Engineer: How does an antibody grip a surface where an exposed phenylalanine lies among lysines, beside an acidic loop? The target is a DUF2442 domain-containing protein from Pseudomonadota.

Target: MHKHNIRQAKYHDGYKIFLGFDDGLKGIVDLKNFIFNNSFSAFKRLQDKNQFKNFILENHTLAWGNDLDLAPEFLYDLLKKTIKN

Starting Fv: VH: DVQLQESGPSLVKPSQTLSLTCSVTGDSITSSSWSWIRKFPGNRLEYMGYVDYDGDTYYNPSLKSRISITRDTSKNQYYLDLNSVTTEDTATYYCANRSLDYWGQGTLVTVSA VL: DIVLTQSPATLSVTPGNSVSLSCRASQSVYKILHWYQQKSHESPRLLIKFANELESGIPSRFSGSGSGTDFTLSINSVETEDFGMYFCQQEEAEPDTFGGGTKLEIK

Computed backbone of the complex, before any changes:
Amino acid sequence: MHKHNIRQAKYHDGYKIFLGFDDGLKGIVDLKNFIFNNSFSAFKRLQDKNQFKNFILENHTLAWGNDLDLAPEFLYDLLKKTIKN
Amino acid sequence: DVQLQESGPSLVKPSQTLSLTCSVTGDSITSSSWSWIRKFPGNRLEYMGYVDYDGDTYYNPSLKSRISITRDTSKNQYYLDLNSVTTEDTATYYCANRSLDYWGQGTLVTVSA
Amino acid sequence: DIVLTQSPATLSVTPGNSVSLSCRASQSVYKILHWYQQKSHESPRLLIKFANELESGIPSRFSGSGSGTDFTLSINSVETEDFGMYFCQQEEAEPDTFGGGTKLEIK
């Protein structure tokens, strides 16, 4: 079982982040639709761009403190979908 | 430490297929994605394409009808085939990882009648 | 394709002096631009990632700046080991593209 670790992340603009995974998959993900989806109230504070861009890499994924993070598999799948479109 | 080494012919005739091998040591080729890059006379660099850990490929659209990148996981090698070469394909060819932080030493391939 | 134009093509410098190398992109690459060094008979070596982030093991006399379309690589107090070719590279859009390079040579 391989795991999808993010080895680098760079804020791009808006709600976009450049991601590089340890297996070489890389590119820009757009998280706007996810962040503005009302199903996950814990993510509402990331609608503020200043909070969104203040991420860190923690446990090999994007995190914003206070146990707010995204599954690396979610980000990987989103990036693969972005590249194929 | 990951190390990459190109091998193959240094001279290829026009209209033939240019075939190169990259031997990877220090990591399994199934754990990453692997690239080919070339540098033309005059120092222009061109990203040619990659093969990923699943064996899927990306090819630069400028080369897509002529390029093939394959791998042999049992030998820990991946390969470049460039069909129908012309003198404009004369270049130093590099293998590298997808992130371009590990490079081979490069091999000069001259296309000449 | 995103075109990266590097200037000057050749830069002559006396060791100990400082220099700046330019890379201009044909459209915004935001901060998704990297710098490489290539010495004679060697492969390219990553120096700077994301415009201004120094790669591990690279001397602190190297620095980068810029975003969008205009980028600069600076070398403070050039040492003899720094002579060679310098390339910028963008990952903003596929295919990845490289600048034409700047040759740094001894004056």

Analyst: It has to reconcile nonpolar packing with both kinds of charge. All structures and outcomes here are computed predictions, not measurements. Binder residues carry HC or LC for heavy or light chain, unprefixed residues are the target's, and numbering is sequential along each chain.

Initially, the LC covers strand residues K10, H12 and F18, the HC reaches R7 and loop residue D23, and both meet K26.

Engineer: Would LC N52T with LC E92L leave binding unaffected?

Analyst: No, predicted binding drops sharply. In the parent, LC N52 only grazes K10, while LC E92 in CDR-L3 hydrogen-bonds to H12. Leucine cannot make that side-chain bond, but the variant has no reliable pose, and neither mutation is isolated.

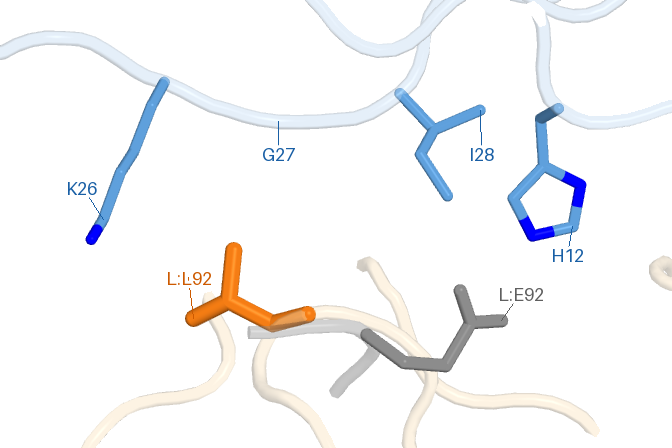
LC E92L near H12 and K26, with the old side chain gray, the new one orange and target residues blue. Here and below, any dashes link polar atoms that lie close in one sampled model; the discussion ignores those that don't recur across predictions.

Engineer: How do you rate HC S99N with LC D96E for affinity?

Analyst: Positive, by prediction, and this becomes the parent. The contacts don't explain it: HC 99 in CDR-H3 trades a hydrogen bond to R7 for glancing contact with F21, G24 and K26, and LC 96 loses its K26 salt bridge.

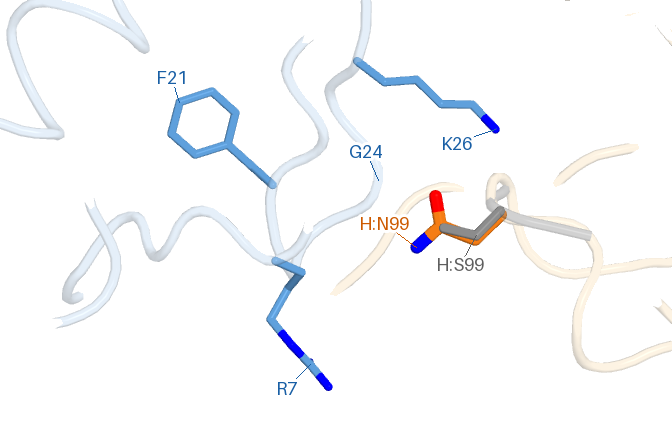
HC S99N beside R7, F21, G24 and K26.

Engineer: Is HC S32Y, in CDR-H1, likely to strengthen binding?

Analyst: Yes, that is the prediction, and it carries forward. Serine hardly reaches D23, whereas tyrosine lies against both D22 and D23, and HC N99 gains a hydrogen bond to the D22 backbone. The larger ring probably seats the HC better on this loop.

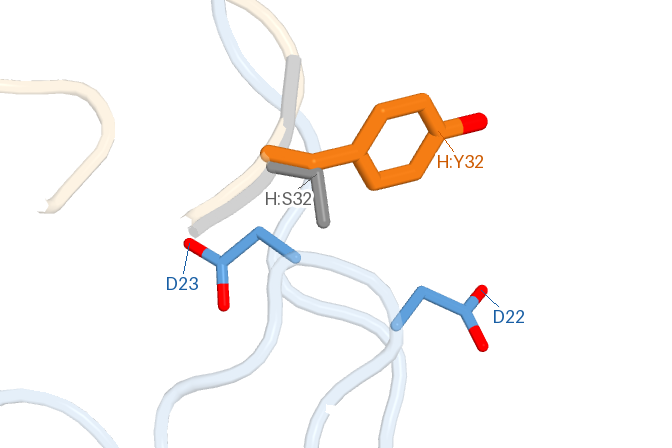
HC S32Y beside D22 and D23.

Engineer: With HC Y32W and LC I32K, is the binder stronger or weaker?

Analyst: Much weaker, as modelled, with no dependable pose. The parent's HC Y32 rests on the acidic loop, and LC I32 in CDR-L1 on K10 and F18. Tryptophan may crowd the loop, or the new lysine may repel K10.

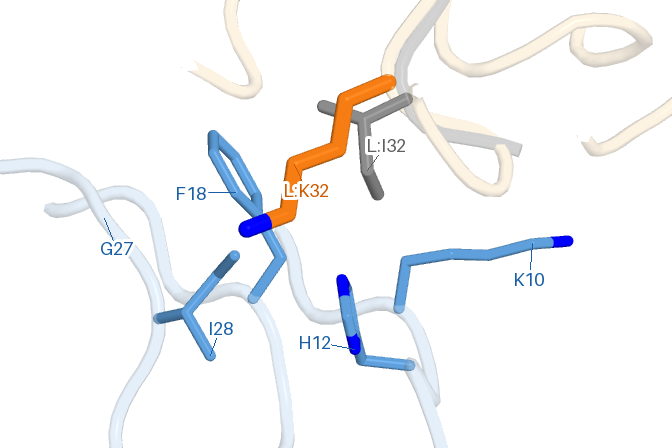
LC I32K, overlaid on the parent's pose, near K10, H12 and F18.

Engineer: Is LC I32H alone an upgrade over the parent?

Analyst: No, it's a large predicted downgrade, again without a trustworthy pose. Histidine is flatter and more polar than isoleucine, which suggests that F18 and the hydrocarbon stem of K10 prefer an aliphatic partner.

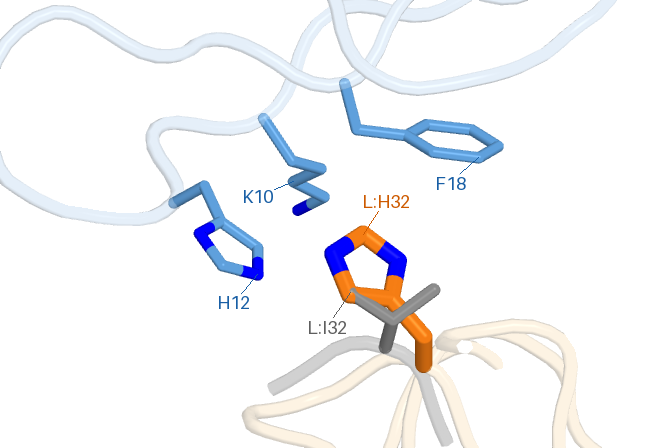
LC I32H near K10, H12 and F18.

Engineer: Would HC S33G, in CDR-H1, hold the target more firmly?

Analyst: No, the computed hold is about the same, so the parent stays. The hydrogen bond to D23 runs between backbones, and glycine keeps it. Elsewhere, HC Y53 loses its packing against D23 and HC D56 gains a salt bridge to K80.

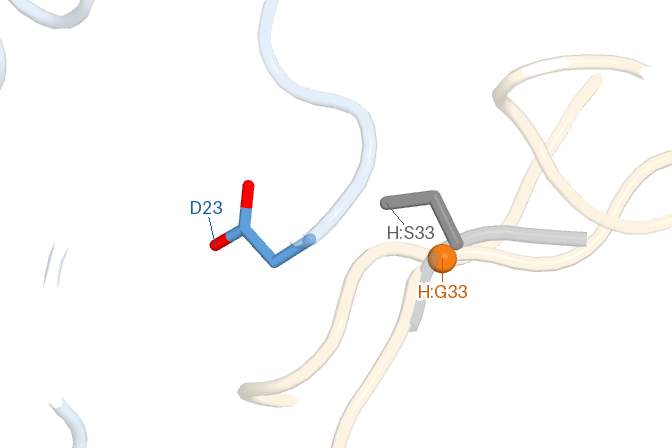
HC S33G beside D23.

Engineer: Is binding indifferent to HC Y53F with HC R98P?

Analyst: No, it is expected to fall steeply. Phenylalanine in CDR-H2 still touches D23 and Y76 but lacks the hydroxyl that bonds to Y76. Proline in CDR-H3 keeps the backbone bond to K26 but stops packing against it, and HC N99 loses hydrogen bonds to the F21 and D22 backbones. Either mutation could be responsible.

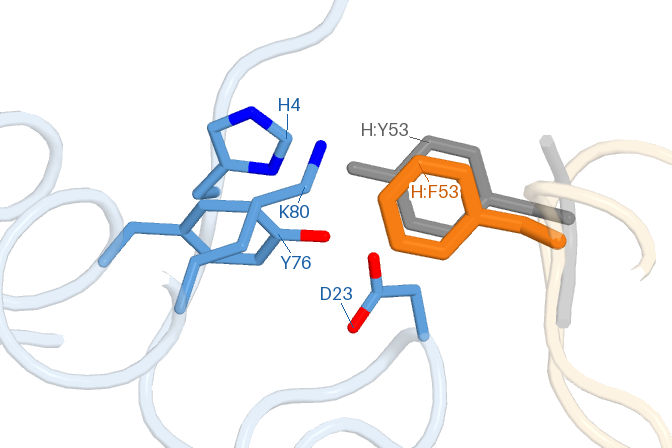
HC Y53F among H4, D23, Y76 and K80.

Engineer: Positive, negative or null for LC F50H with LC E92I?

Analyst: Strongly negative in the prediction, and no convincing pose emerges. The parent's LC F50, in CDR-L2, covers Q8, K10 and F18, and LC E92 bonds to H12. Both variants that remove this glutamate fare badly, hinting that it matters, though each carries another mutation.

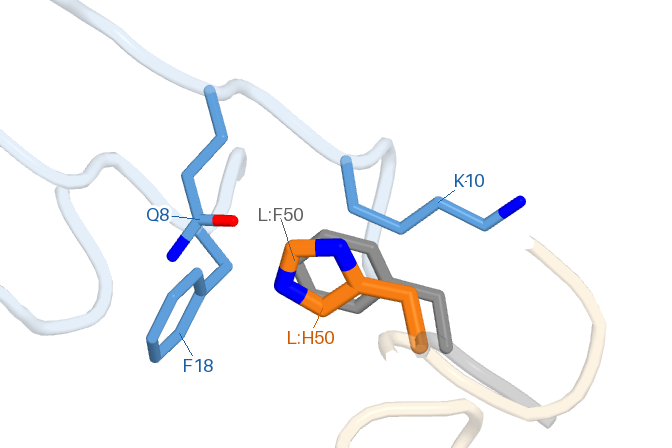
LC F50H, overlaid on the parent's pose, near Q8, K10 and F18.

Engineer: Should HC S33Y with HC Y53K tighten binding?

Analyst: Yes, predicted binding improves, making this the parent. HC Y33 keeps the backbone bond and adds packing along D23, G24 and L25. HC K53 gives up Y76 for a salt bridge to D23 and a hydrogen bond to H4, while HC D56 loses a bridge to K84. Broader coverage and complementary charge plausibly both help, but their shares are unknown.

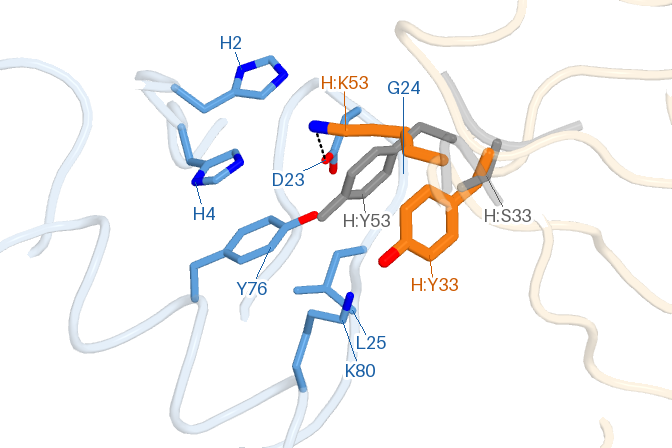
HC S33Y and HC Y53K near H4, D23, G24, L25 and Y76.

Engineer: Does LC I32P make a stronger or weaker binder?

Analyst: Weaker, as computed. Proline retains F18 but loses K10, and a new hydrogen bond from HC Y33 to Y76 apparently doesn't compensate. Being nonpolar seems insufficient here without isoleucine's reach or backbone shape.

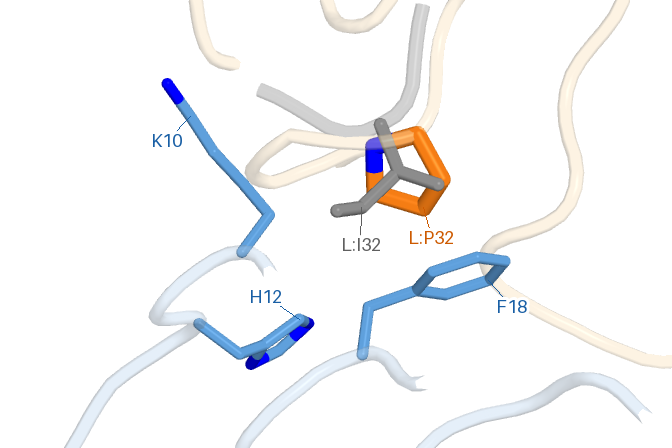
LC I32P near K10, H12 and F18.

Engineer: Does LC E91Y, in CDR-L3, improve on the parent?

Analyst: No, it's a predicted downgrade. Tyrosine still lies against F18 and K26, but a hydrogen bond to the K26 backbone replaces the salt bridge. That lysine probably prefers a negative partner.

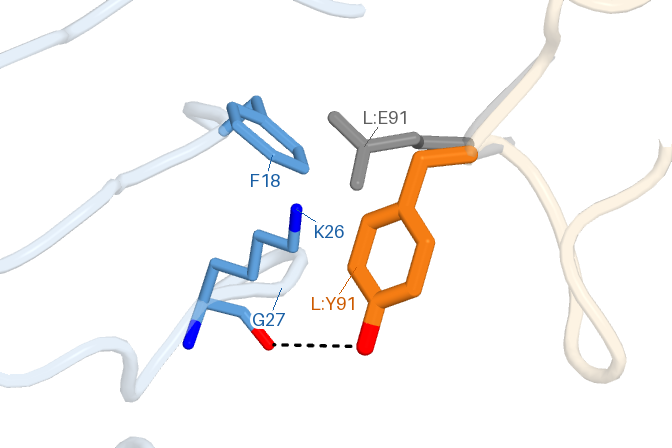
LC E91Y beside F18, K26 and G27.

Engineer: Would LC Y30F with LC F50I give a firmer grip?

Analyst: No, the modelled grip is comparable, and neither is kept. LC F30 in CDR-L1 meets H12 and D13 as tyrosine does, and LC I50 keeps K10 and F18 while losing Q8. New salt bridges from HC D52 and HC D56 to K84 may offset reduced packing by LC I32 and LC E91.

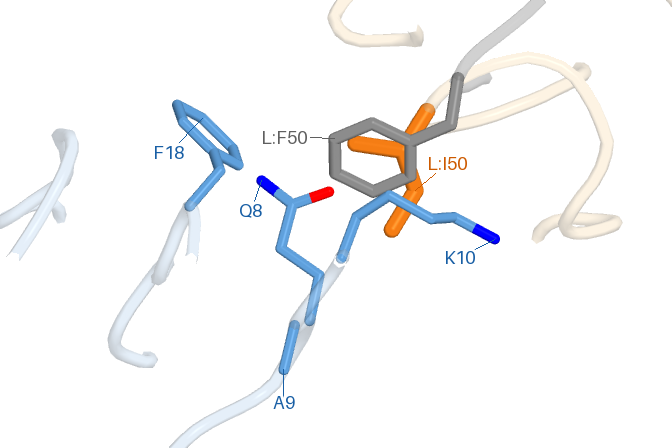
LC F50I near Q8, K10 and F18.

Engineer: Does HC Y33P leave binding as it is?

Analyst: No, predicted binding falls a long way. Proline touches only G24 and loses the backbone bond to D23, probably because it lacks the amide hydrogen that serine, glycine and tyrosine all offer. The hydrogen bonds from HC K53 to H4 and from HC N99 to F21 and D22 also disappear.

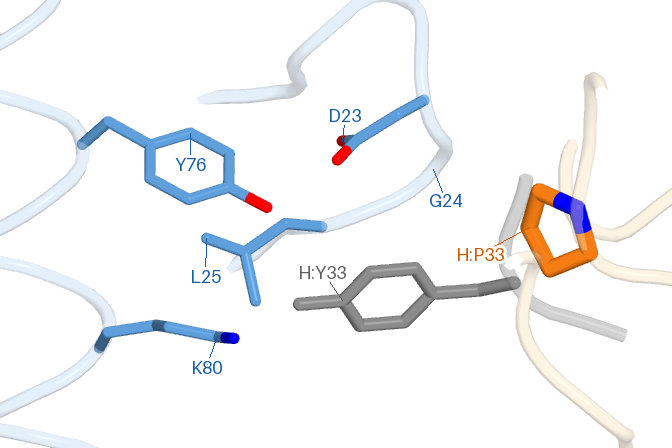
HC Y33P beside D23, G24 and L25.

Engineer: What is your rating for LC Y30F with LC F50T?

Analyst: Most likely null for predicted affinity, so the parent stands. LC F30 again preserves its contacts, threonine keeps K10 and F18 without Q8, and LC N52 gains a hydrogen bond to K10. A ring at LC 50 seems dispensable in this setting.

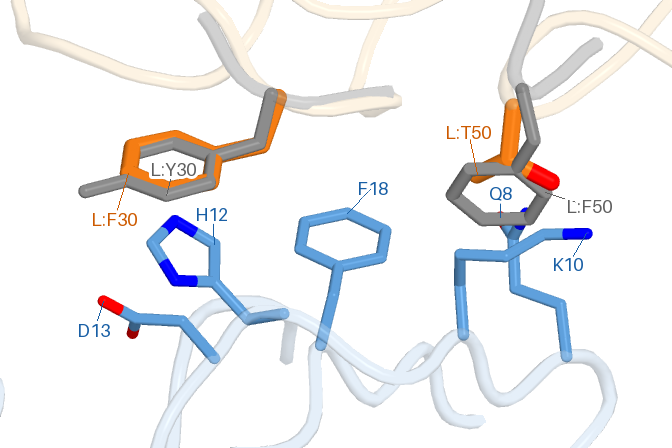
LC F50T and LC Y30F near Q8, K10, H12, D13 and F18.

Engineer: Is HC R98I likely to strengthen binding?

Analyst: No, it is predicted to weaken it greatly. Isoleucine keeps the G24 and K26 contacts and removes a positive charge near K26, which even gains a salt bridge from LC E96. However, HC N99 loses its bonds to the F21 and D22 backbones, and LC I32 loses K10. The variant with proline here loses those same bonds, so arginine may help position CDR-H3.

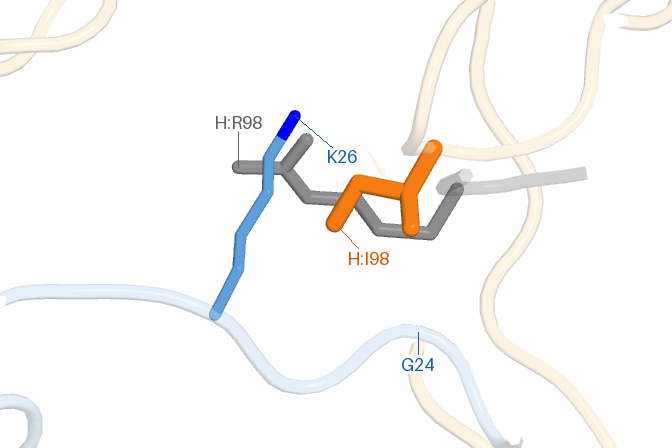
HC R98I beside G24 and K26.

Engineer: Which design comes out best overall?

Analyst: The one carrying HC S32Y, HC S33Y, HC Y53K, HC S99N and LC D96E. Its predicted binding is far better than the starting design's, and its interface is modelled with confidence.

Final Fv: VH: DVQLQESGPSLVKPSQTLSLTCSVTGDSITSYYWSWIRKFPGNRLEYMGYVDKDGDTYYNPSLKSRISITRDTSKNQYYLDLNSVTTEDTATYYCANRNLDYWGQGTLVTVSA VL: DIVLTQSPATLSVTPGNSVSLSCRASQSVYKILHWYQQKSHESPRLLIKFANELESGIPSRFSGSGSGTDFTLSINSVETEDFGMYFCQQEEAEPETFGGGTKLEIK

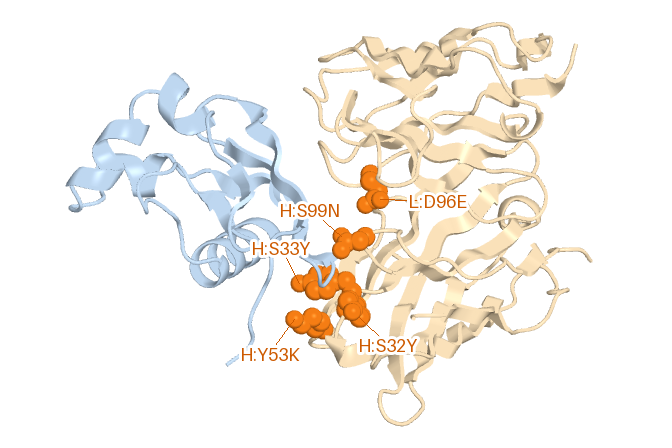
The whole final complex, with the target pale blue, the binder pale orange and side chains that differ from the start as orange spheres.

Engineer: So what does this target want from a binder?

Analyst: Around the acidic loop, the predictions favor tyrosines at HC 32 and HC 33, lysine at HC 53, and HC R98 beside an HC N99 that bonds to the target's backbone. On the strands, they favor isoleucine at LC 32 against K10 and F18, glutamate at LC 91 for K26, and possibly glutamate at LC 92 for H12. HC D54, HC D101 and LC E53 pair with K80, R7 and K10 respectively, though no variant tests them.

LC 30 tolerates phenylalanine alongside isoleucine or threonine at LC 50. The predictions argue against proline at HC 33, polar residues or proline at LC 32, losing the charge at LC 91, and replacing HC R98 merely because it sits near a lysine.